# Mutations in a minibinder against PACRG-like protein

The target was the PACRG-like protein of Engystomops pustulosus.

Target sequence: MSPSQGLKETRHPYTFVSQEGFKELLMVPSAADKALPILPKVAAALKGALVHADGGVFERGLNGLVQLSAVVGPALNTHLKNLLTSLSKRLMDRKYKDGVTSALQKLEQYGGKESLGIIKSKIPTYCSIYS

Starting binder sequence: MMTAEELVEKYRDELGFFAHLYYIAQSFGGDGAAFSRKVKKEYEERKKEMVEEARELLEEEEQ

Predicted structure:
Amino acid sequence: MSPSQGLKETRHPYTFVSQEGFKELLMVPSAADKALPILPKVAAALKGALVHADGGVFERGLNGLVQLSAVVGPALNTHLKNLLTSLSKRLMDRKYKDGVTSALQKLEQYGGKESLGIIKSKIPTYCSIYS
Amino acid sequence: MMTAEELVEKYRDELGFFAHLYYIAQSFGGDGAAFSRKVKKEYEERKKEMVEEARELLEEEEQ
């Protein structure tokens, strides 16, 4: 074993993404300055979690996405369209609807007016936090 | 029970993702050191599991 420490499928790298690692990384001083030059790679890692079939992996990726948005703000907008595809899929699932809706509101808050346009282009039923 | 081809594909996907995470951590320099250590620790533990999975598959094929 020892499956006791998550040596089974639950310990694969997609499950790891949001649990402790990205949270700690995004809280370091100058996280924005460090993340911006490699933002496509950070977004790709989050996309990997967001497309995962396991709902727990998705939720961890969603939390990481919100944290990234808080750190880099509008700079994330160029990647948002691709990431939102995965969120819109989960919006149809009652289990994740409230969590996804809350995340979209934070993405709008951090990404500003441009992000609202992008969100509405992918999720036409989304209501702005300023409406 | 998974096939040998399925096991190889699973390892390839997981190792690729660990490499991706490690690259991100290294790009943060010293500020990424804690994350880099966690990624490396998880990679080493997962590698032990991969070896055991491969050993079990080979033993089953010999039977």

All structures and effects described here are the predictions of a structural model, unverified by experiment.

## Trial 1: p.Leu21Ala

The mutation p.Leu21Ala, in the binder's first helix, was expected to hurt. Leucine had only grazed target Phe16, Val17 and Ala45, yet with alanine the model could not place the binder reliably. Such light contacts did not explain the result, although the larger side chain may have supported the packing around it. The starting sequence remained the working design.

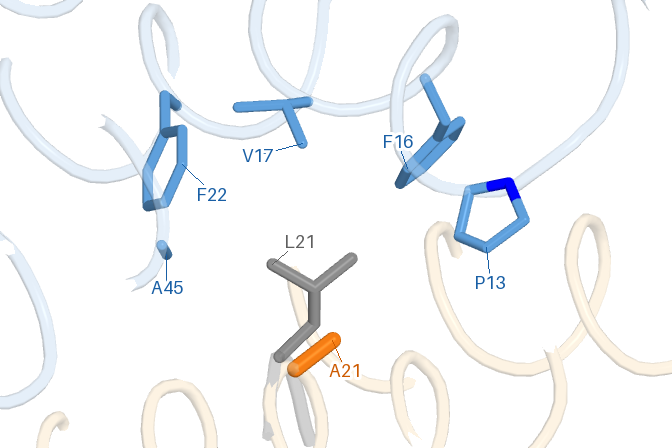
The p.Leu21Ala variant laid onto the earlier pose, with the old side chain gray, the new one orange, and target residues including Phe16, Val17 and Ala45 blue. Throughout, dashed lines are the polar contacts of just the one model drawn; the text goes by what most predictions agree on, which may be fewer bonds.

## Trial 2: p.Ile24Leu/p.Asp31Met/p.Glu49Leu

The combination p.Ile24Leu/p.Asp31Met/p.Glu49Leu came out behind in the prediction and was dropped. In the binder's first helix, Ile24 had rested against target Ile38 and Val42. In its second, Asp31 had met target Val28, and Glu49 had brushed target Lys8 and Arg11. The variant had no dependable binding mode, and the altered branching at position 24 could not be separated from the loss of the negative charges.

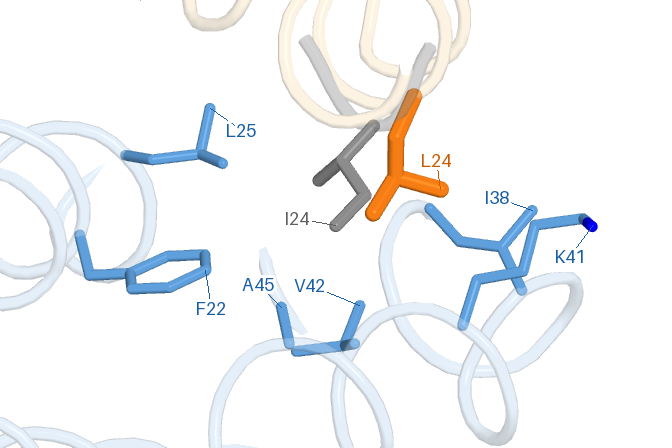
The p.Ile24Leu site, overlaid on the earlier pose, near target Leu25, Ile38 and Val42.

## Trial 3: p.Phe35Gly

By the model, p.Phe35Gly made the design less likely to bind, and it was discarded. From the binder's second helix, the phenylalanine ring had covered target Gly21, Phe22 and Leu25. With glycine, the binder's placement became uncertain. Glycine has no side chain to bury and tends to destabilize helices, so either property could have contributed.

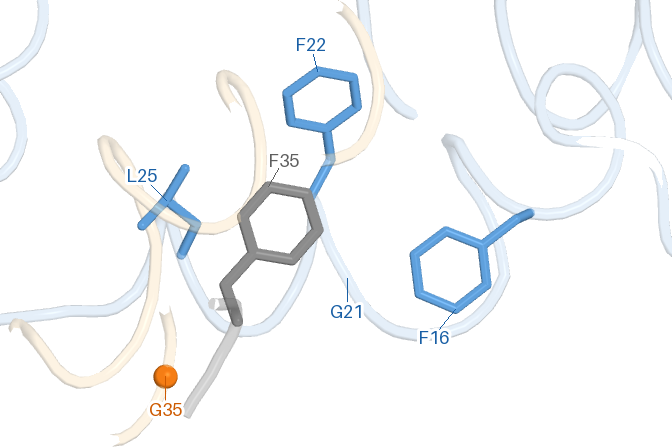
The p.Phe35Gly variant on the earlier pose, beside target Gly21, Phe22 and Leu25.

## Trial 4: p.Phe28Pro

The p.Phe28Pro variant fell behind the working design in the prediction. Binder Phe28, late in the first helix, had nestled among target Leu25, Val28, Ala31, Lys34 and Ala35, with a backbone hydrogen bond to that lysine. No convincing complex emerged with proline, which probably sacrificed this packing and, lacking an amide hydrogen, may also have distorted the helix.

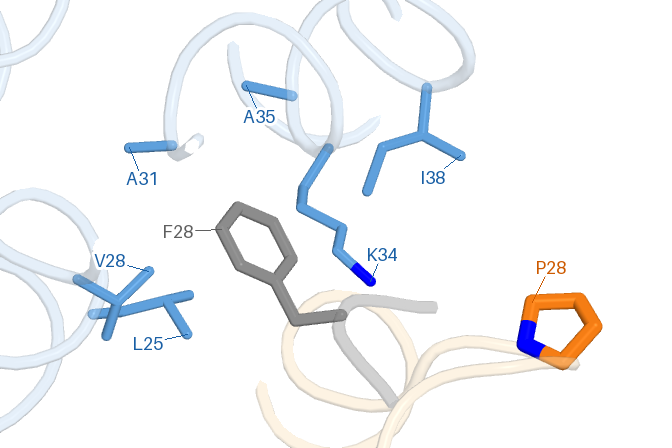
The p.Phe28Pro variant superimposed on the earlier pose, among target Leu25, Val28, Ala31, Lys34 and Ala35.

## Trial 5: p.His20Gln

The mutation p.His20Gln was expected to help, and it entered the working design. In the binder's first helix, histidine had leaned on target Lys41 and hydrogen-bonded to its backbone. Glutamine lay against target Ala45 instead. Its more flexible side chain may have fitted this surface more comfortably, though the contacts alone did not show why giving up a hydrogen bond was favorable.

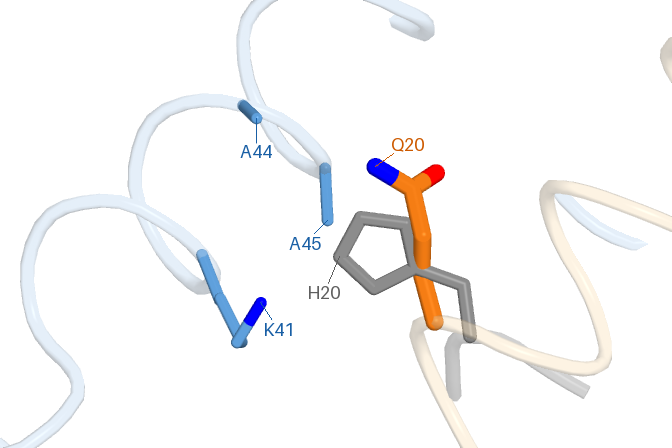
The p.His20Gln site with target Lys41, Ala44 and Ala45.

## Trial 6: p.Glu14Tyr/p.Phe18Tyr/p.Tyr23Phe/p.Glu42Asp

Together, p.Glu14Tyr/p.Phe18Tyr/p.Tyr23Phe/p.Glu42Asp were expected to hurt, and none was kept. Binder Glu14 had made no lasting contact, while binder Phe18 had met target Pro13, and binder Tyr23 had met target Ile38 and Lys41. On the binder's second helix, Glu42 had skimmed target Arg11, His12 and Phe16. Although most of these substitutions were conservative, the model no longer settled on a pose. No single mutation could be blamed.

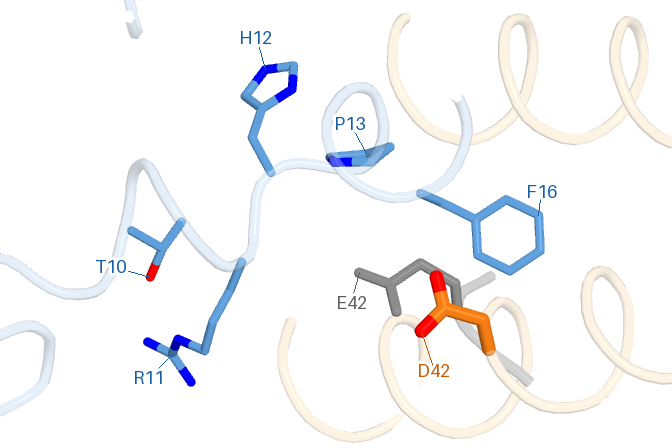
The p.Glu42Asp site near target Arg11, His12 and Phe16.

## Trial 7: p.Leu21Val

With p.Leu21Val, the design came out behind in the prediction, so leucine stayed. In the working design, binder Leu21 had lightly touched target Pro13 and Ala45, whereas valine made no persistent contact. Taken with the alanine trial, this suggested that the position needed leucine's reach as well as its nonpolar character.

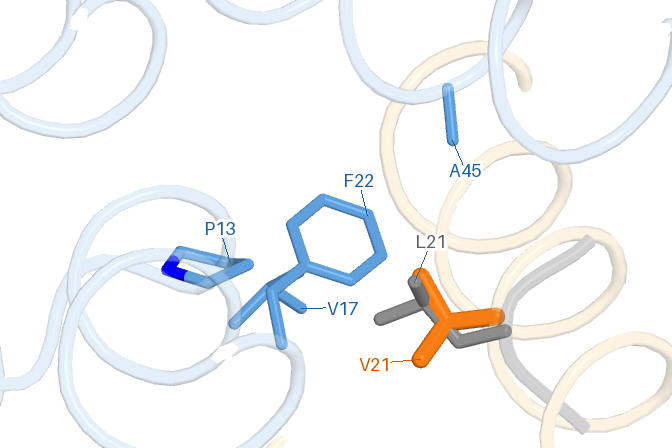
The p.Leu21Val site with target Pro13, Val17, Phe22 and Ala45.

## Trial 8: p.Tyr23Phe/p.Ile24Phe/p.Phe28His

The model judged p.Tyr23Phe/p.Ile24Phe/p.Phe28His far less likely to bind, and the set was rejected. Binder Tyr23 and Ile24 had between them covered target Ile38, Lys41 and Val42, while binder Phe28 had occupied the patch around target Leu25 and Val28. The variant could not be placed with confidence. A ring at position 24 may have crowded the interface, and histidine may have been too polar for its surroundings, but neither was tested alone.

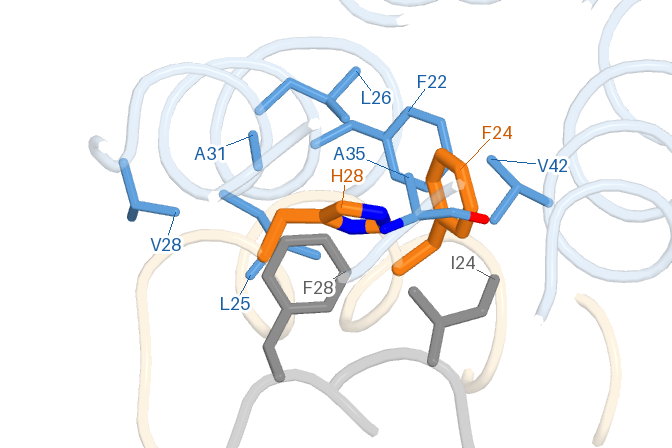
The p.Ile24Phe/p.Phe28His sites laid onto the earlier pose, near target Leu25, Val28, Ala35 and Val42.

## Trial 9: p.Phe17Gln

The p.Phe17Gln variant came out about level in the prediction, and the working design kept phenylalanine. This first-helix ring had contacted target Pro13, Tyr14 and Ala45. Glutamine still lay against the proline and tyrosine and added a hydrogen bond to target His12, which plausibly offset the lost nonpolar contact.

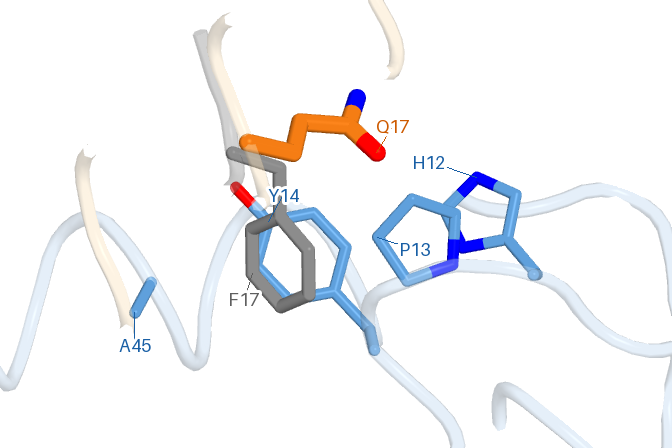
The p.Phe17Gln site with target His12, Pro13, Tyr14 and Ala45.

## Trial 10: p.Asp13Phe/p.Phe18Leu/p.Glu56Ala

The combination p.Asp13Phe/p.Phe18Leu/p.Glu56Ala came out ahead in the prediction and became the working design. In the binder's first helix, Asp13 had scarcely reached target Tyr14, but phenylalanine there settled against target Gly48, His52 and Val57. Binder position 18 lost its contact with target Pro13, binder Tyr23 left target Ile38, and binder position 56 stayed clear of the interface. Burial of the new ring was a plausible source of the gain, though the trial did not isolate it.

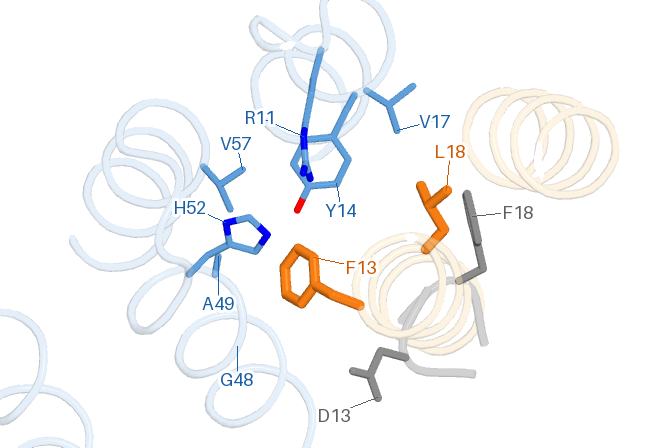
The p.Asp13Phe/p.Phe18Leu sites near target Tyr14, Gly48, His52 and Val57.

## Trial 11: p.Phe35Ile

By the model, p.Phe35Ile made binding more likely, and it was carried forward. Isoleucine kept the contacts with target Gly21 and Leu25 and exchanged target Phe22 for Glu24. Binder Leu21 now reached target Gly21 and Phe22, and binder Glu14 met target Tyr14. Meanwhile, target Lys34 lost its hydrogen bond with binder Phe28 and its salt bridge with binder Asp31. Unlike glycine, isoleucine may have made room for neighbors while still covering the nonpolar surface.

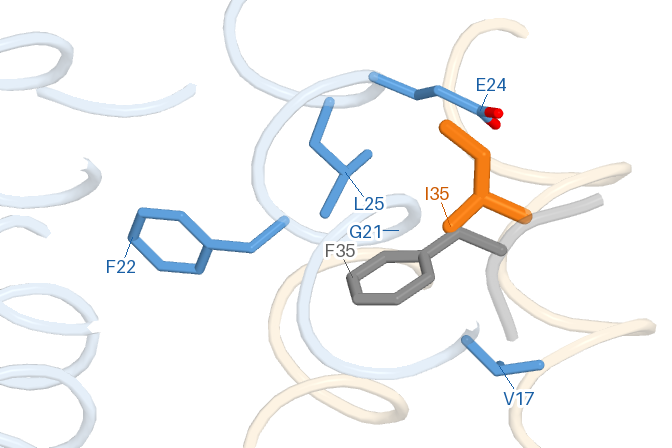
The p.Phe35Ile site beside target Gly21, Phe22, Glu24 and Leu25.

## Trial 12: p.Leu7Val/p.Lys10Met/p.Glu14Lys/p.Lys38Arg

The set p.Leu7Val/p.Lys10Met/p.Glu14Lys/p.Lys38Arg was expected to help and was adopted whole. Binder position 7 remained off the interface, and the new Met10 just brushed target Thr10. Binder Glu14 had touched and hydrogen-bonded to target Tyr14, whereas lysine lay along target Pro13 and Thr15. Arginine at binder position 38 preserved the salt bridge to target Glu24.

Elsewhere, binder Asp31 regained its salt bridge to target Lys34 but lost a hydrogen bond to target Ser30, and binder Phe28 traded target Ala31 for Ile38. The benefit could not be assigned to any one mutation.

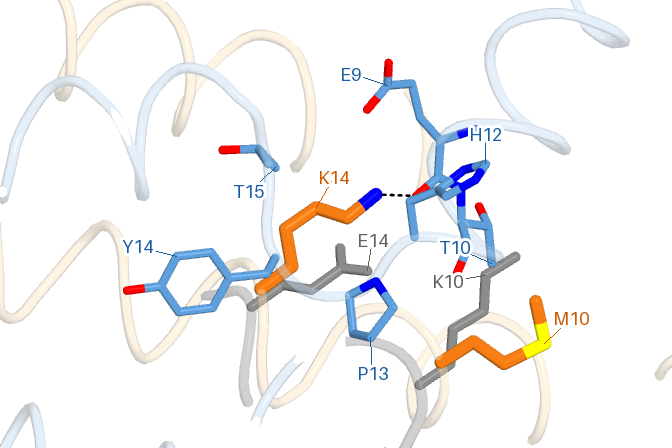
The p.Lys10Met/p.Glu14Lys sites near target Thr10, Pro13, Tyr14 and Thr15.

## Trial 13: p.Ser27Asp

The prediction put p.Ser27Asp behind the working design, which retained serine. Both side chains reached target Ile38 from the first helix, and aspartate added a salt bridge to target Lys41. Among other shifts, however, binder Ile24 moved from target Ile38 to Lys41, and binder Asp31 lost its pairing with target Lys34. The new charge pair apparently did not repay the disturbance around it.

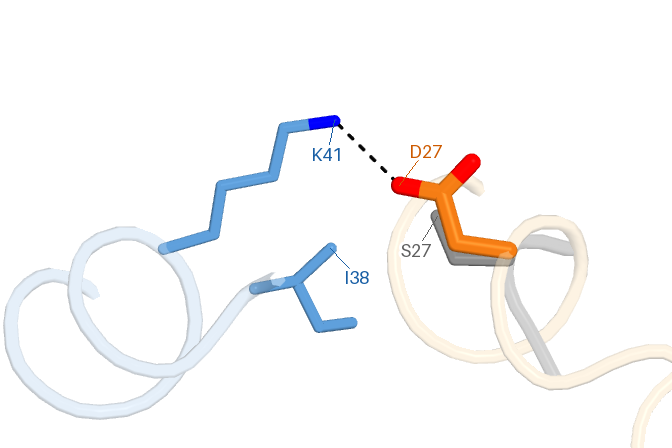
The p.Ser27Asp site with target Ile38 and Lys41.

## Trial 14: p.Phe17Gln

Tried on the current working design, p.Phe17Gln was expected to hurt and was not kept. The ring had by now rested on target Tyr14, Ser18 and Ala45. Glutamine only grazed target Ala45, Gly48 and Ala49, without the hydrogen bond to target His12 seen in trial 9. A substitution that had been neutral seemed to have lost its compensation as the surrounding interface changed.

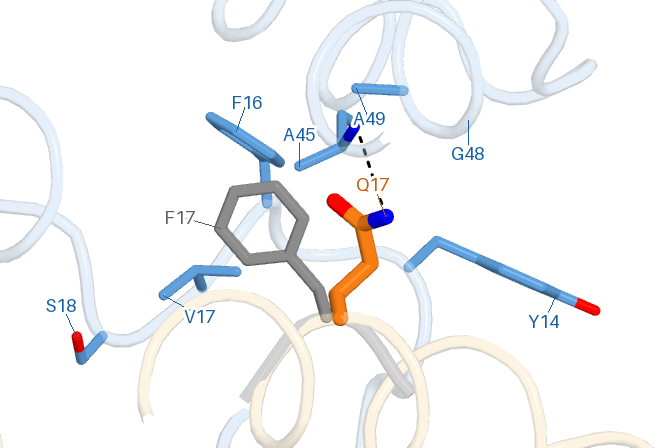
The p.Phe17Gln site near target Tyr14, Ser18, Ala45, Gly48 and Ala49.

## Trial 15: p.Ala34Pro

The p.Ala34Pro variant came out far behind in the prediction and was discarded. Binder Ala34 had made no steady contact with the target, yet its replacement left no reliable complex. Proline probably disrupted the binder's second helix, which presented Ile35 and Arg38 to the target.

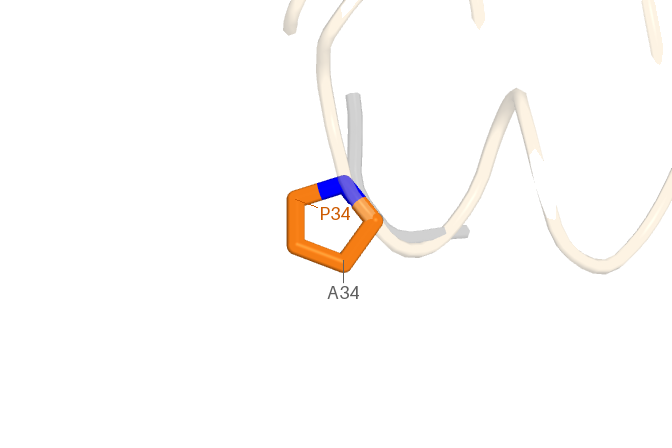
The p.Ala34Pro variant on the earlier pose, with no target residue close enough to draw.

## Trial 16: p.Tyr23Ser

With p.Tyr23Ser, the design was about as likely to bind as before, by the model, and tyrosine stayed. Binder Tyr23 had by this stage lost steady contact with the target. Serine formed a hydrogen bond to target Lys41, while binder Ile24 shifted from target Ile38 to that lysine. The new bond may have added little because water competes for such polar groups.

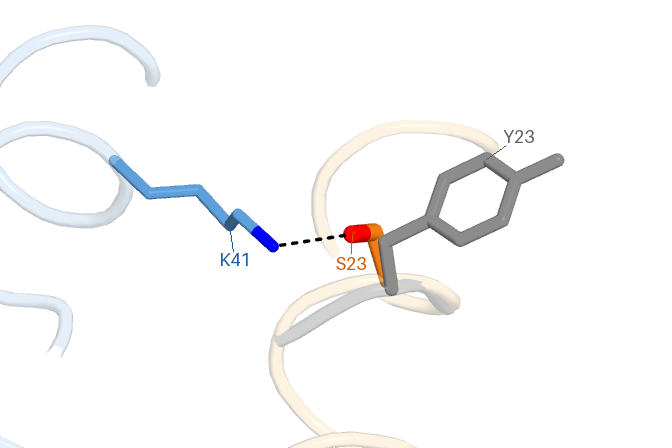
The p.Tyr23Ser site with target Lys41.

## Trial 17: p.Lys14Arg/p.Leu21Arg/p.Glu42Phe/p.Glu49Ser

Together, p.Lys14Arg/p.Leu21Arg/p.Glu42Phe/p.Glu49Ser were expected to hurt greatly and were rejected. Binder Leu21 had fitted against target Ser18, Gly21 and Phe22, binder Lys14 against target Pro13 and Thr15, and binder Glu42 against target Val17. Binder Glu49 had no stable partner. The model found no trustworthy arrangement for the variant. Forcing a charge into leucine's largely nonpolar site was a likely cause, although the other mutations could have contributed.

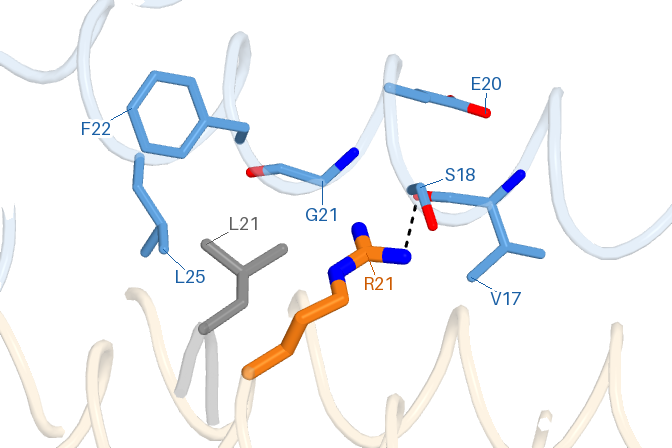
The p.Leu21Arg site near target Ser18, Gly21, Phe22 and Leu25.

## Trial 18: p.Glu49Lys

The model rated p.Glu49Lys less likely to bind, so glutamate remained. Neither side chain at this second-helix position engaged the target steadily. Binder Phe13 gained contact with target Gly48, but binder Lys14 lost target Thr15 and binder Phe28 lost target Ile38. Direct contacts offered no explanation, and the charge reversal may have acted indirectly.

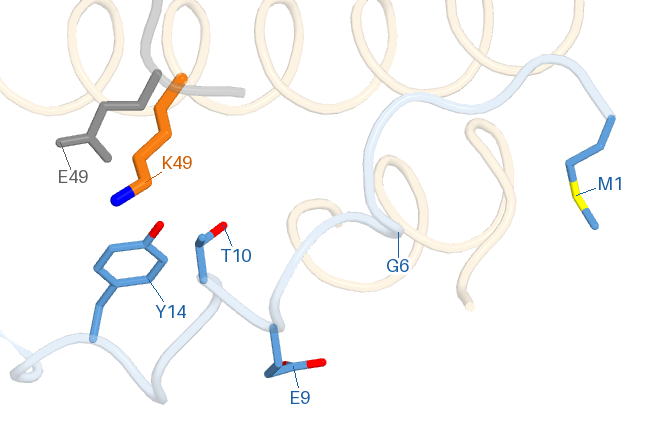
The p.Glu49Lys site with target Gly6, Glu9, Thr10 and Tyr14.

## The resulting design

The best design overall came from trial 12 and carried p.Leu7Val/p.Lys10Met/p.Asp13Phe/p.Glu14Lys/p.Phe18Leu/p.His20Gln/p.Phe35Ile/p.Lys38Arg/p.Glu56Ala. It came out far ahead of the starting design in the prediction, with a confidently modelled interface.

Final binder sequence: MMTAEEVVEMYRFKLGFLAQLYYIAQSFGGDGAAISRRVKKEYEERKKEMVEEARALLEEEEQ

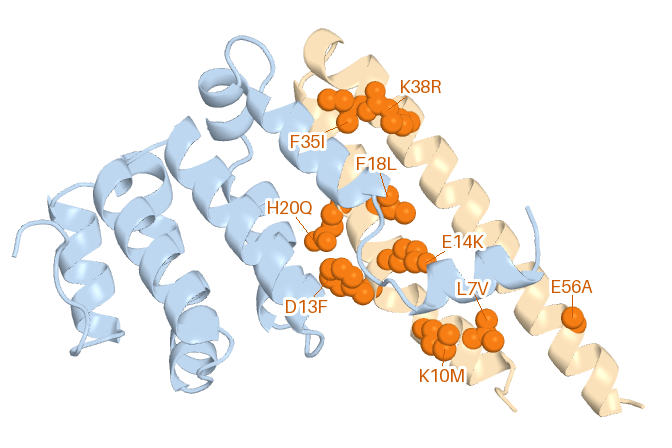
The final complex, with the target pale blue, the binder pale orange and the side chains that differ from the start as orange spheres.

## What the target wanted from a binder

The predictions favored a nonpolar core of binder Leu21, Ile24, Phe28 and Ile35, covering target Gly21, Phe22, Leu25, Val28, Ile38 and Val42. Size appeared to matter: leucine did better than alanine or valine at position 21, while at position 35 isoleucine did better than phenylalanine, and glycine worse. Binder Phe13 and Phe17 extended this surface with aromatic rings, reaching target Tyr14, Ala45, His52 and Val57.

Around the core, the favored binder placed Gln20 against target Ala45 and Lys14 along target Pro13 and Thr15. It also offered complementary charges, Asp31 for target Lys34 and Arg38 for target Glu24.

The predictions disfavored proline at helical binder positions 28 and 34, aspartate at 27, lysine at 49 and, in the later interface, glutamine at 17. Combinations that put charged, polar or bulkier residues into the core also fared poorly. Preserving close nonpolar packing generally appeared to count for more than adding a hydrogen bond or salt bridge.